# Mutations in a minibinder against a Pseudosulfitobacter acyl-CoA transferase

The starting design was a 76-residue minibinder that laid two helices across a sheet and an adjoining helix of its target, an acyl-CoA transferase from Pseudosulfitobacter. Nothing was assayed; all structures and effects on binding were predicted computationally.

Target sequence: MQVDLVIARLKANVPALQDRVRGAGDFAALLRSGSEPQAPTFAHVLYAGIVGVGRPALATGAYRQETATGINIMLTIRTSGADGQKALDDVEELEKAILAALCGWAPSEETGVFQFVRSGMVQFQKGVMRWQIDLTITDQLRISQ

Starting binder sequence: SEPKSFLISMIDRLLKDVEDAGDDEEEIINNFFGFGVLVQLYQLFPGDSSFPPKPVDDQEDIKEQLEEIKKVLEKQ

This is the structural model for those sequences.
């Protein structure tokens, strides 16, 4: 699944994150518990869905359709001060590293590459900033008829 | 509480993205993805009974559901 490949890619190529890259279940559990991570930086990779893009092509014995898959990366960044500028500078460096690891990368020979969509701050409260990064990857759905 | 405040902040961002998209097909698709992330988290969120998400066909459906979810969260 694209999510697992993204998690592995970030662990291998973004040193600031190390092993602190998890999936949607871990993030939901954090929200349910109300706990904050103790580490200064965490990333969660969320599946955002898949859509068909454009019209399918039909040939004898085949169905082909281009698809786009959405991936969201939720950053949790802990800072000791109330100064939002330091947290913003830290997230900017981290985002650059994440985008360098993912943008233009094809996780397999048959996929397109990840593309940046948008990013921004979701919330900054009590020294914890949450920042989201949205990406897409194109692929081709192929079904034998 | 903080988990509810986080989800409300996500809703507010996405409502602005929906408003800004206009007829831009790429932005519309990206907003469907944003809605998918939000709904996934909302359905896993601990708390009182939440309004079940409905299928969405367009940006107006997304806006209506985001506003309904926000009202539910604000009352909790």

On the binder's first helix, Phe6 sat among target Phe27, Leu31, Met74 and Val122. On the second, Phe33 covered the strands around target Gly49 and Gly70, and Leu41 met target Phe27 and Leu46. Residues belong to the binder unless marked as the target's.

## Glutamine in place of Asp17, proline in place of Asn30, threonine in place of Gly36

This candidate scored above the starting design and became the current lead. Gln17 exchanged a salt bridge with target Arg118 for a hydrogen bond, while Pro30 preserved the contacts with target Val117 and Arg118. Thr36 rested against target Ala48, which glycine had hardly reached. Fuller packing and a stiffer second helix may both have helped.

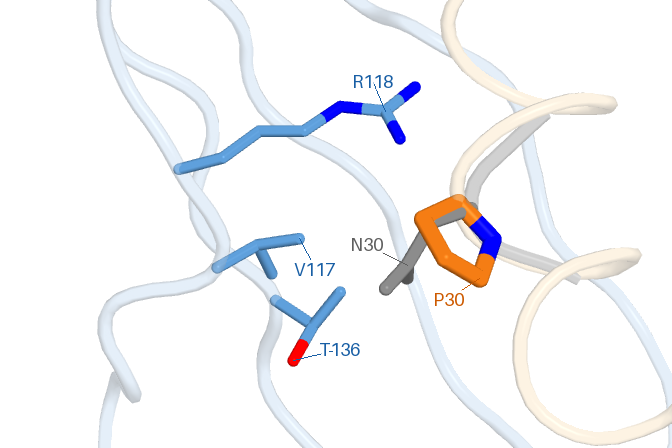
Proline (orange) in place of Asn30 (gray), with target Val117, Arg118 and Thr136 in blue. Only one of the repeated predictions is pictured each time, with dashes for its possible hydrogen bonds; a bond that most other predictions lack is treated as absent in the text.

## Asparagine in place of Gln17, asparagine in place of Pro30, glycine in place of Thr36

The modelled interaction got weaker, and the current lead was kept. The shorter Asn17 lost the hydrogen bond to target Arg118, Gly36 gave up most contact with target Ala48, and Ile29 and Phe32 left target Val51. Two mutations were reversions, supporting the earlier set without singling out a member.

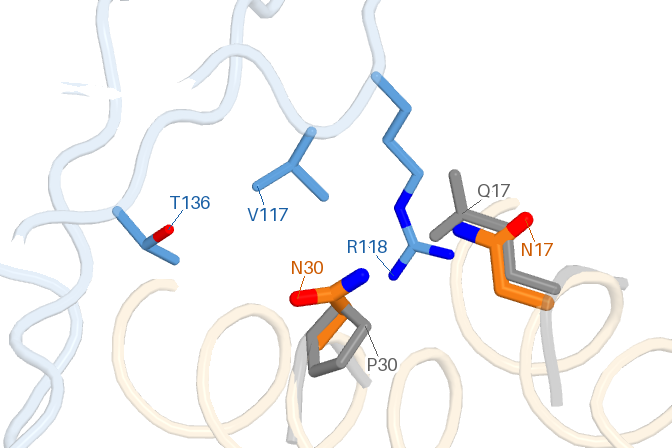
Asparagine in place of both Pro30 and Gln17, near target Val117 and Arg118.

## Isoleucine in place of Arg13, arginine in place of Gln40, alanine in place of Pro46

These mutations were computed to be favorable, and all three were carried into the current lead. Ile13 retained only arginine's contact with target Val122. Position 40 lost its hydrogen bond to the backbone of target Tyr47, and position 46 no longer touched target Arg32. A nonpolar neighbor may suit target Val122, but the contacts, mostly losses, did not explain the gain.

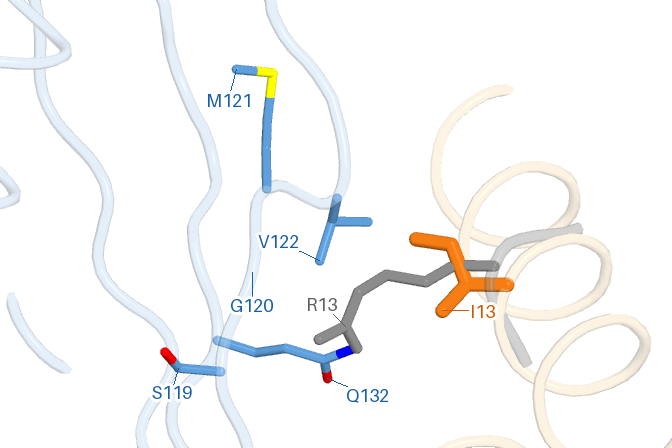
Isoleucine in place of Arg13, beside target Gly120, Val122 and Gln132.

## Arginine in place of Gly34, glutamate in place of Leu44, leucine in place of Phe45

The candidate scored level with the current lead and was not retained. Arg34 formed a new salt bridge with target Asp134 but approached the like charge of target Arg118, so attraction and repulsion may have cancelled. Glu44 lost target Ala24 and Arg32, while Leu45 settled against target Leu31 and Arg32.

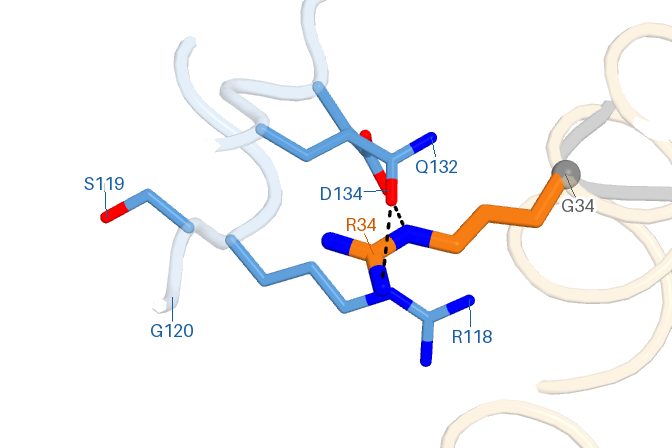
Arginine in place of Gly34, with target Arg118, Gln132 and Asp134.

## Tryptophan in place of Phe6, valine in place of Ile13, leucine in place of Ile29

This combination scored below the current lead. Trp6 held most of phenylalanine's partners but lost target Val122 and Gln123, and the smaller Val13 only grazed target Val122. Leu29 still met target Val51. Because Phe33 and Val37 also shed contacts, the bulkier indole may have shifted the binder.

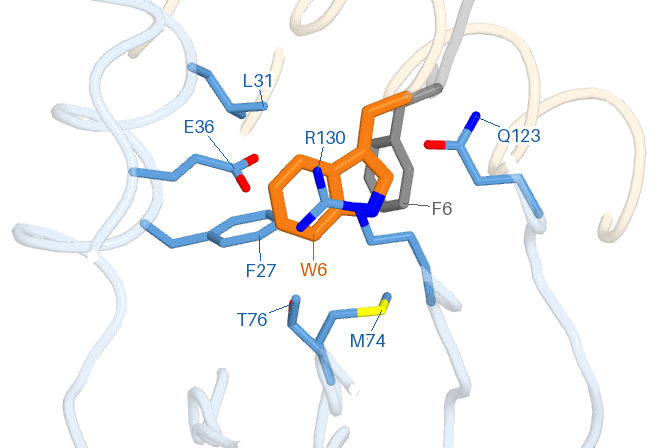
Tryptophan in place of Phe6, among target Phe27, Leu31, Met74 and Arg130.

## Valine in place of Glu2, arginine in place of Gly34, leucine in place of Phe45

The modelled interaction was essentially unchanged, and the current lead stood. Position 2 remained peripheral, and Leu45 traded a backbone hydrogen bond for packing along the target helix. Arg34 again paired with target Asp134, but Gln17 let go of target Arg118, possibly offsetting the new salt bridge.

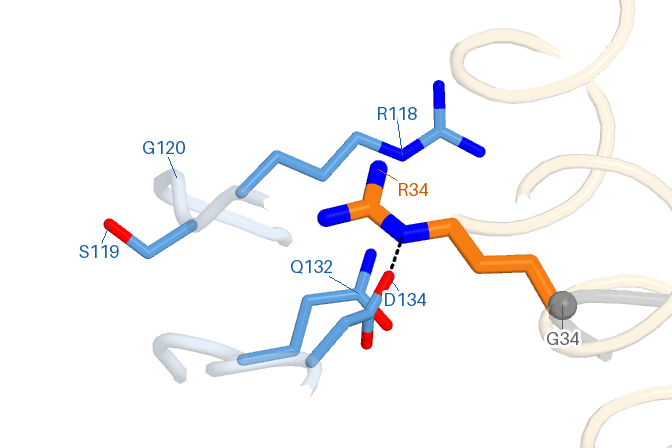
Arginine in place of Gly34, near target Arg118 and Asp134.

## Serine in place of Pro3, glutamine in place of Phe33, threonine in place of Val37

The set was computed to be strongly unfavorable. Gln33 hydrogen-bonded to the backbone of target Ala68, but its packing shrank to target Ala48 and Gly70. Thr37 lost target Ala48, while Ser3 added a hydrogen bond to the backbone of target Leu31. The new polar bonds apparently could not repay the loss of the ring's broad footprint.

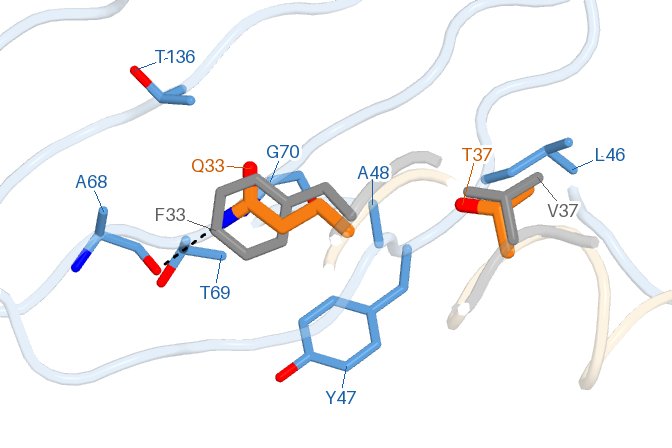
Glutamine in place of Phe33 and threonine in place of Val37, with target Leu46, Ala48, Ala68 and Gly70.

## Glutamine in place of Met10, isoleucine in place of Phe33, tyrosine in place of Leu44

This candidate scored far below the current lead. It could not be placed reliably on the target, so its contacts were unknown. Removing the flat ring at position 33, or putting a polar amide where Met10 had touched target Met74, were plausible causes.

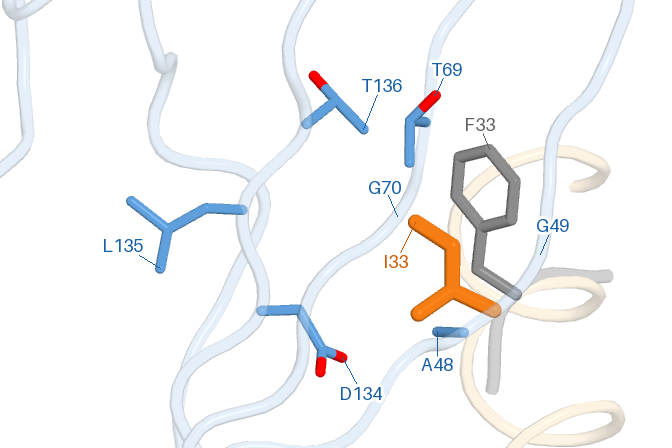
Isoleucine in place of Phe33, with target Ala48, Gly49, Gly70 and Thr136.

## Alanine in place of Pro3, glutamate in place of Leu44, leucine in place of Phe45

The computed effect was neutral, and the mutations were dropped. Ala3 kept the contact with target Leu31. Glu44 left target Ala24 and formed a salt bridge with target Arg32, and Leu45 gained packing nearby. Meanwhile Val37 and Leu41 lost target Leu46, so gains at the rim may have balanced losses nearer the center.

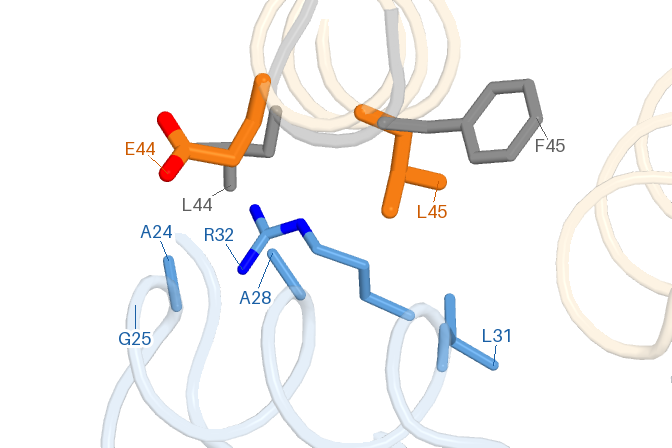
Glutamate in place of Leu44 and leucine in place of Phe45, by target Ala28, Leu31 and Arg32.

## Histidine in place of Phe6, isoleucine in place of Val37, tryptophan in place of Leu44

The modelled interaction got much weaker. His6 no longer reached target Val122 or Gln123, Ile37 kept valine's partners, and Trp44 lost target Ala24. A smaller, more polar ring probably suited the largely hydrophobic pocket poorly, although added bulk at the other two positions could have contributed.

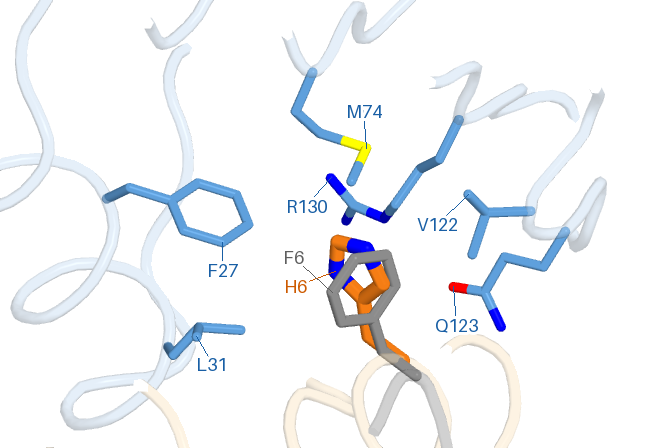
Histidine in place of Phe6, with target Phe27, Leu31, Met74 and Val122.

## Phenylalanine in place of Met10, valine in place of Ile13, arginine in place of Gly34

The candidate scored about the same as the current lead and did not replace it. Phe10 kept target Met74 and added target Val122, which Val13 also touched. Arg34's salt bridge with target Asp134 again coincided with Gln17 losing target Arg118. Position 10 thus appeared to have room for a larger hydrophobic group.

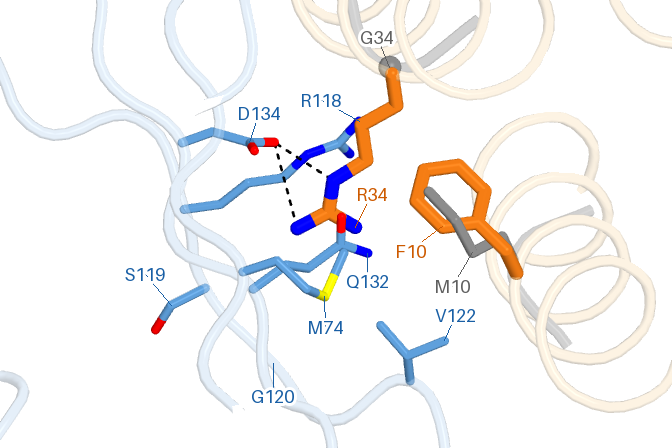
Arginine in place of Gly34 and phenylalanine in place of Met10, with target Met74, Arg118, Val122 and Asp134.

## Isoleucine in place of Met10, leucine in place of Phe33, methionine in place of Leu41

Together these were computed to be highly unfavorable. Of phenylalanine's partners, Leu33 retained only target Gly70. Position 10 moved from target Met74 to target Val122, and Met41 matched leucine's contacts. All three residues remained nonpolar, suggesting that shape mattered, most visibly where a branched chain replaced a flat ring.

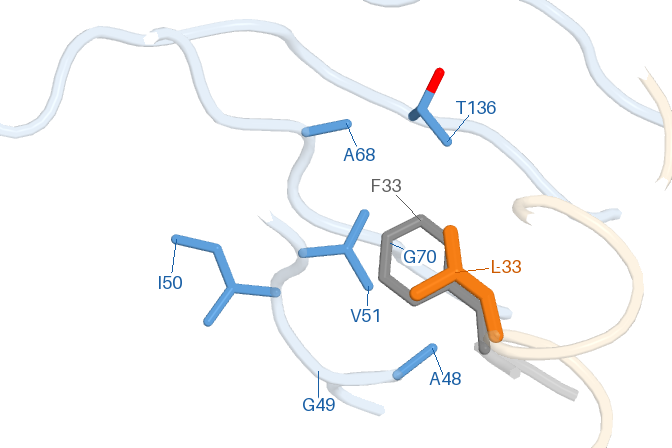
Leucine in place of Phe33, near target Gly49, Val51 and Gly70.

## Threonine in place of Ile13, asparagine in place of Gln17, leucine in place of Phe45

The modelled interaction held steady, leaving the current lead as it was. Thr13 only brushed target Val122, and Asn17 lost the hydrogen bond to target Arg118. New packing by Leu45 on the target helix and by Met10 on target Val122 may have compensated.

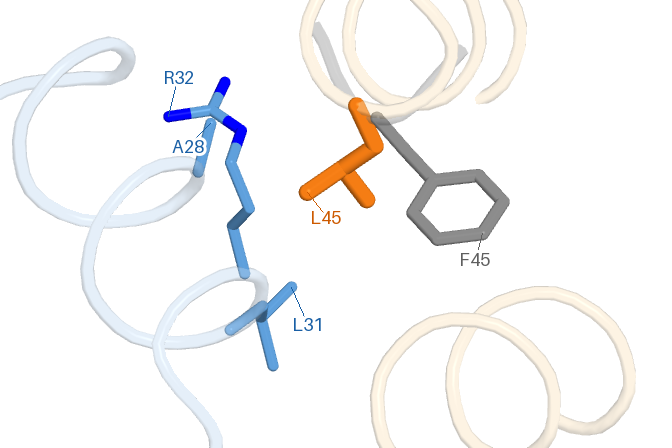
Leucine in place of Phe45, beside target Ala28, Leu31 and Arg32.

## Asparagine in place of Ser5, valine in place of Leu14, lysine in place of Leu41

This candidate scored far below the current lead, and no dependable binding arrangement emerged. Leu41 had lain against target Phe27 and Leu46, where burying a charge would probably be costly. Replacing Ser5, which had hydrogen-bonded to target Gln123 and Gln125, or shortening Leu14 could also have mattered.

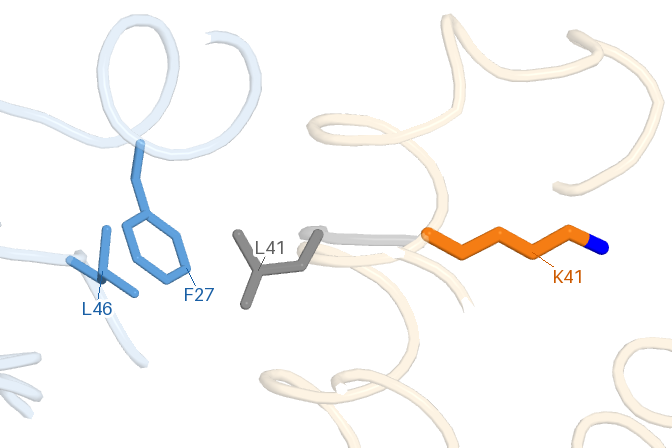
Lysine in place of Leu41, overlaid on the earlier design's pose beside target Phe27 and Leu46.

## Aspartate in place of Ser5, alanine in place of Lys16, histidine in place of Phe33

The set was computed to be roughly neutral and was not adopted. His33 still lay on target Ala48, Ala68, Thr69 and Gly70, and added hydrogen bonds to the backbone of target Ala68 and Gly70. A flat ring with polar anchors apparently made up for a smaller footprint. Asp5 lost serine's hydrogen bonds, and position 16 stayed clear of the target.

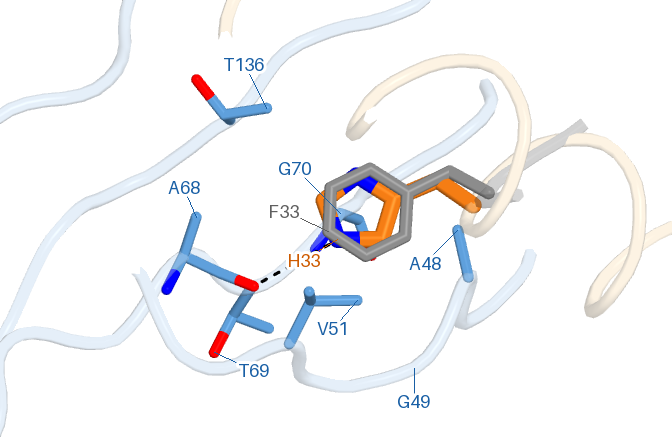
Histidine in place of Phe33, with target Ala48, Ala68, Thr69 and Gly70.

## Leucine in place of Pro30, arginine in place of Phe32, isoleucine in place of Val37

Here the modelled interaction got weaker. Leu30 touched target Val117 and Arg118, but both it and Asn31 lacked the former hydrogen bonds to that arginine. Binder Arg32 abandoned the contact with target Val51, whereas Ile37 kept the same neighbors. Either the polar or the nonpolar losses could have been responsible.

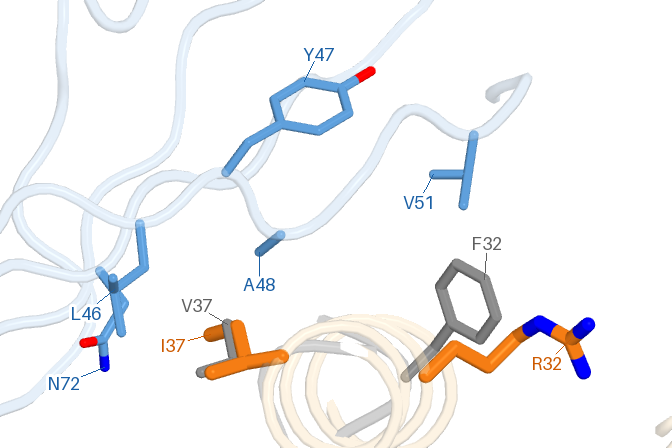
Isoleucine in place of Val37 and arginine in place of Phe32, with target Leu46, Ala48, Val51 and Asn72.

## Tyrosine in place of Phe6, lysine in place of Met10, arginine in place of Ile13

The combination scored far below the current lead. Tyr6 kept all of phenylalanine's partners except target Gln123. Lys10 left target Met74 for target Val122 and a hydrogen bond to target Gln132, while Arg13 stayed on target Val122. Gathering a hydroxyl and two positive charges over a hydrophobic patch likely carried a desolvation cost.

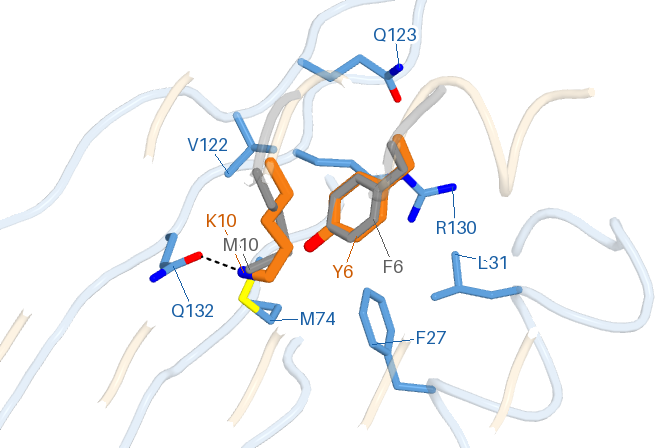
Tyrosine in place of Phe6 and lysine in place of Met10, near target Phe27, Met74, Val122 and Gln132.

## Valine in place of Phe6, glutamate in place of Gln17, tyrosine in place of Leu41

These mutations were computed to be unfavorable. Val6 scarcely entered the pocket that phenylalanine had filled. Glu17 formed a salt bridge with target Arg118, and Tyr41 added contacts with target Ala24 and Met74 and a hydrogen bond to target Asn72. The vacated pocket seemingly outweighed those additions.

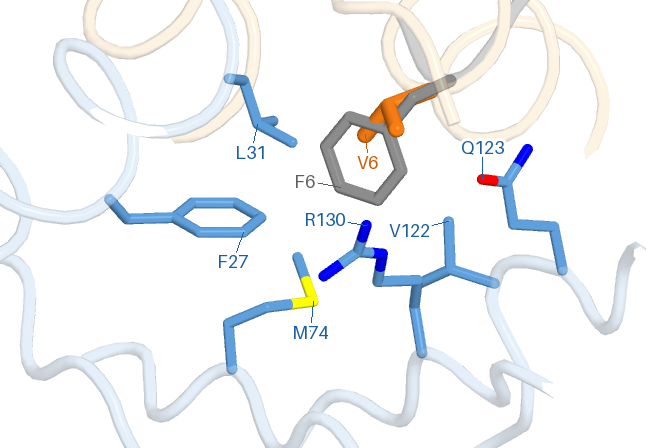
Valine in place of Phe6, with target Phe27, Leu31, Val122 and Gln123.

## Valine in place of Ser1, valine in place of Ile13, threonine in place of Phe33

The modelled interaction got far weaker. Val1 newly engaged target Glu36 and Val128, but Val13 made only glancing contact and Thr33 reached just target Ala48 and Gly70. As with the other nonaromatic residues at position 33, poor coverage of the sheet was the likeliest cause.

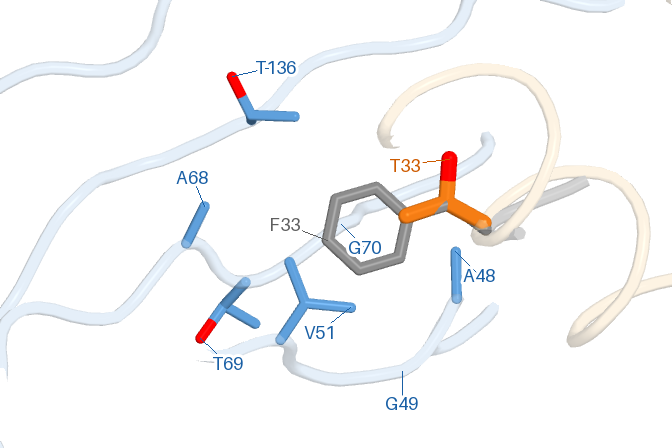
Threonine in place of Phe33, near target Ala48, Gly49 and Gly70.

## The final design and what the predictions favored

The best design was the third candidate, which scored far above the start. It carried Ile13, Gln17, Pro30, Thr36, Arg40 and Ala46, and its interface was predicted with confidence.

Final binder sequence: SEPKSFLISMIDILLKQVEDAGDDEEEIIPNFFGFTVLVRLYQLFAGDSSFPPKPVDDQEDIKEQLEEIKKVLEKQ

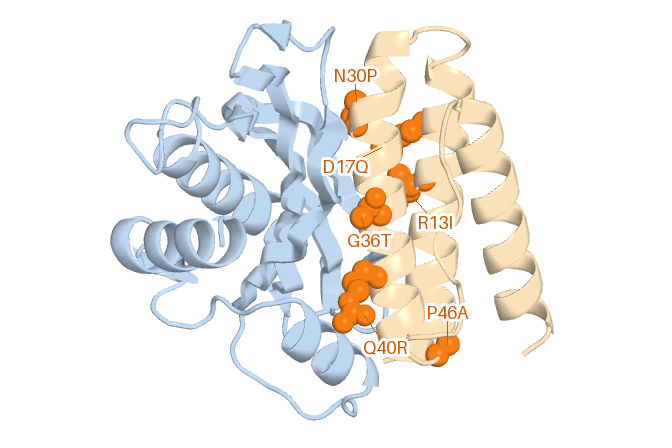
The final complex, with the target pale blue, the binder pale orange and side chains that differ from the start as orange spheres.

Because mutations came in threes, preferences at single positions remained inferences. The predictions favored two aromatic anchors. Position 33 called for a flat ring, phenylalanine or histidine, over the surface left open by target Gly49 and Gly70. Position 6 did best as phenylalanine among target Phe27, Leu31, Met74 and Val122. Nonpolar support came from Leu41, Val37, Phe32 and either methionine or phenylalanine at position 10. Thr36 covered target Ala48, while Gln17, Asn31 and the Pro30 backbone hydrogen-bonded to target Arg118. Positions 5, 13, 17, 44 and 45 tolerated some variation.

The predictions argued against nonaromatic residues at position 33, larger, smaller or more polar replacements for Phe6, and lysine at position 10 or 41. Candidates with added salt bridges to target Arg32, Arg118 or Asp134 showed no net computed gain, so the priority was close, shape-matched packing on the target's nonpolar surfaces.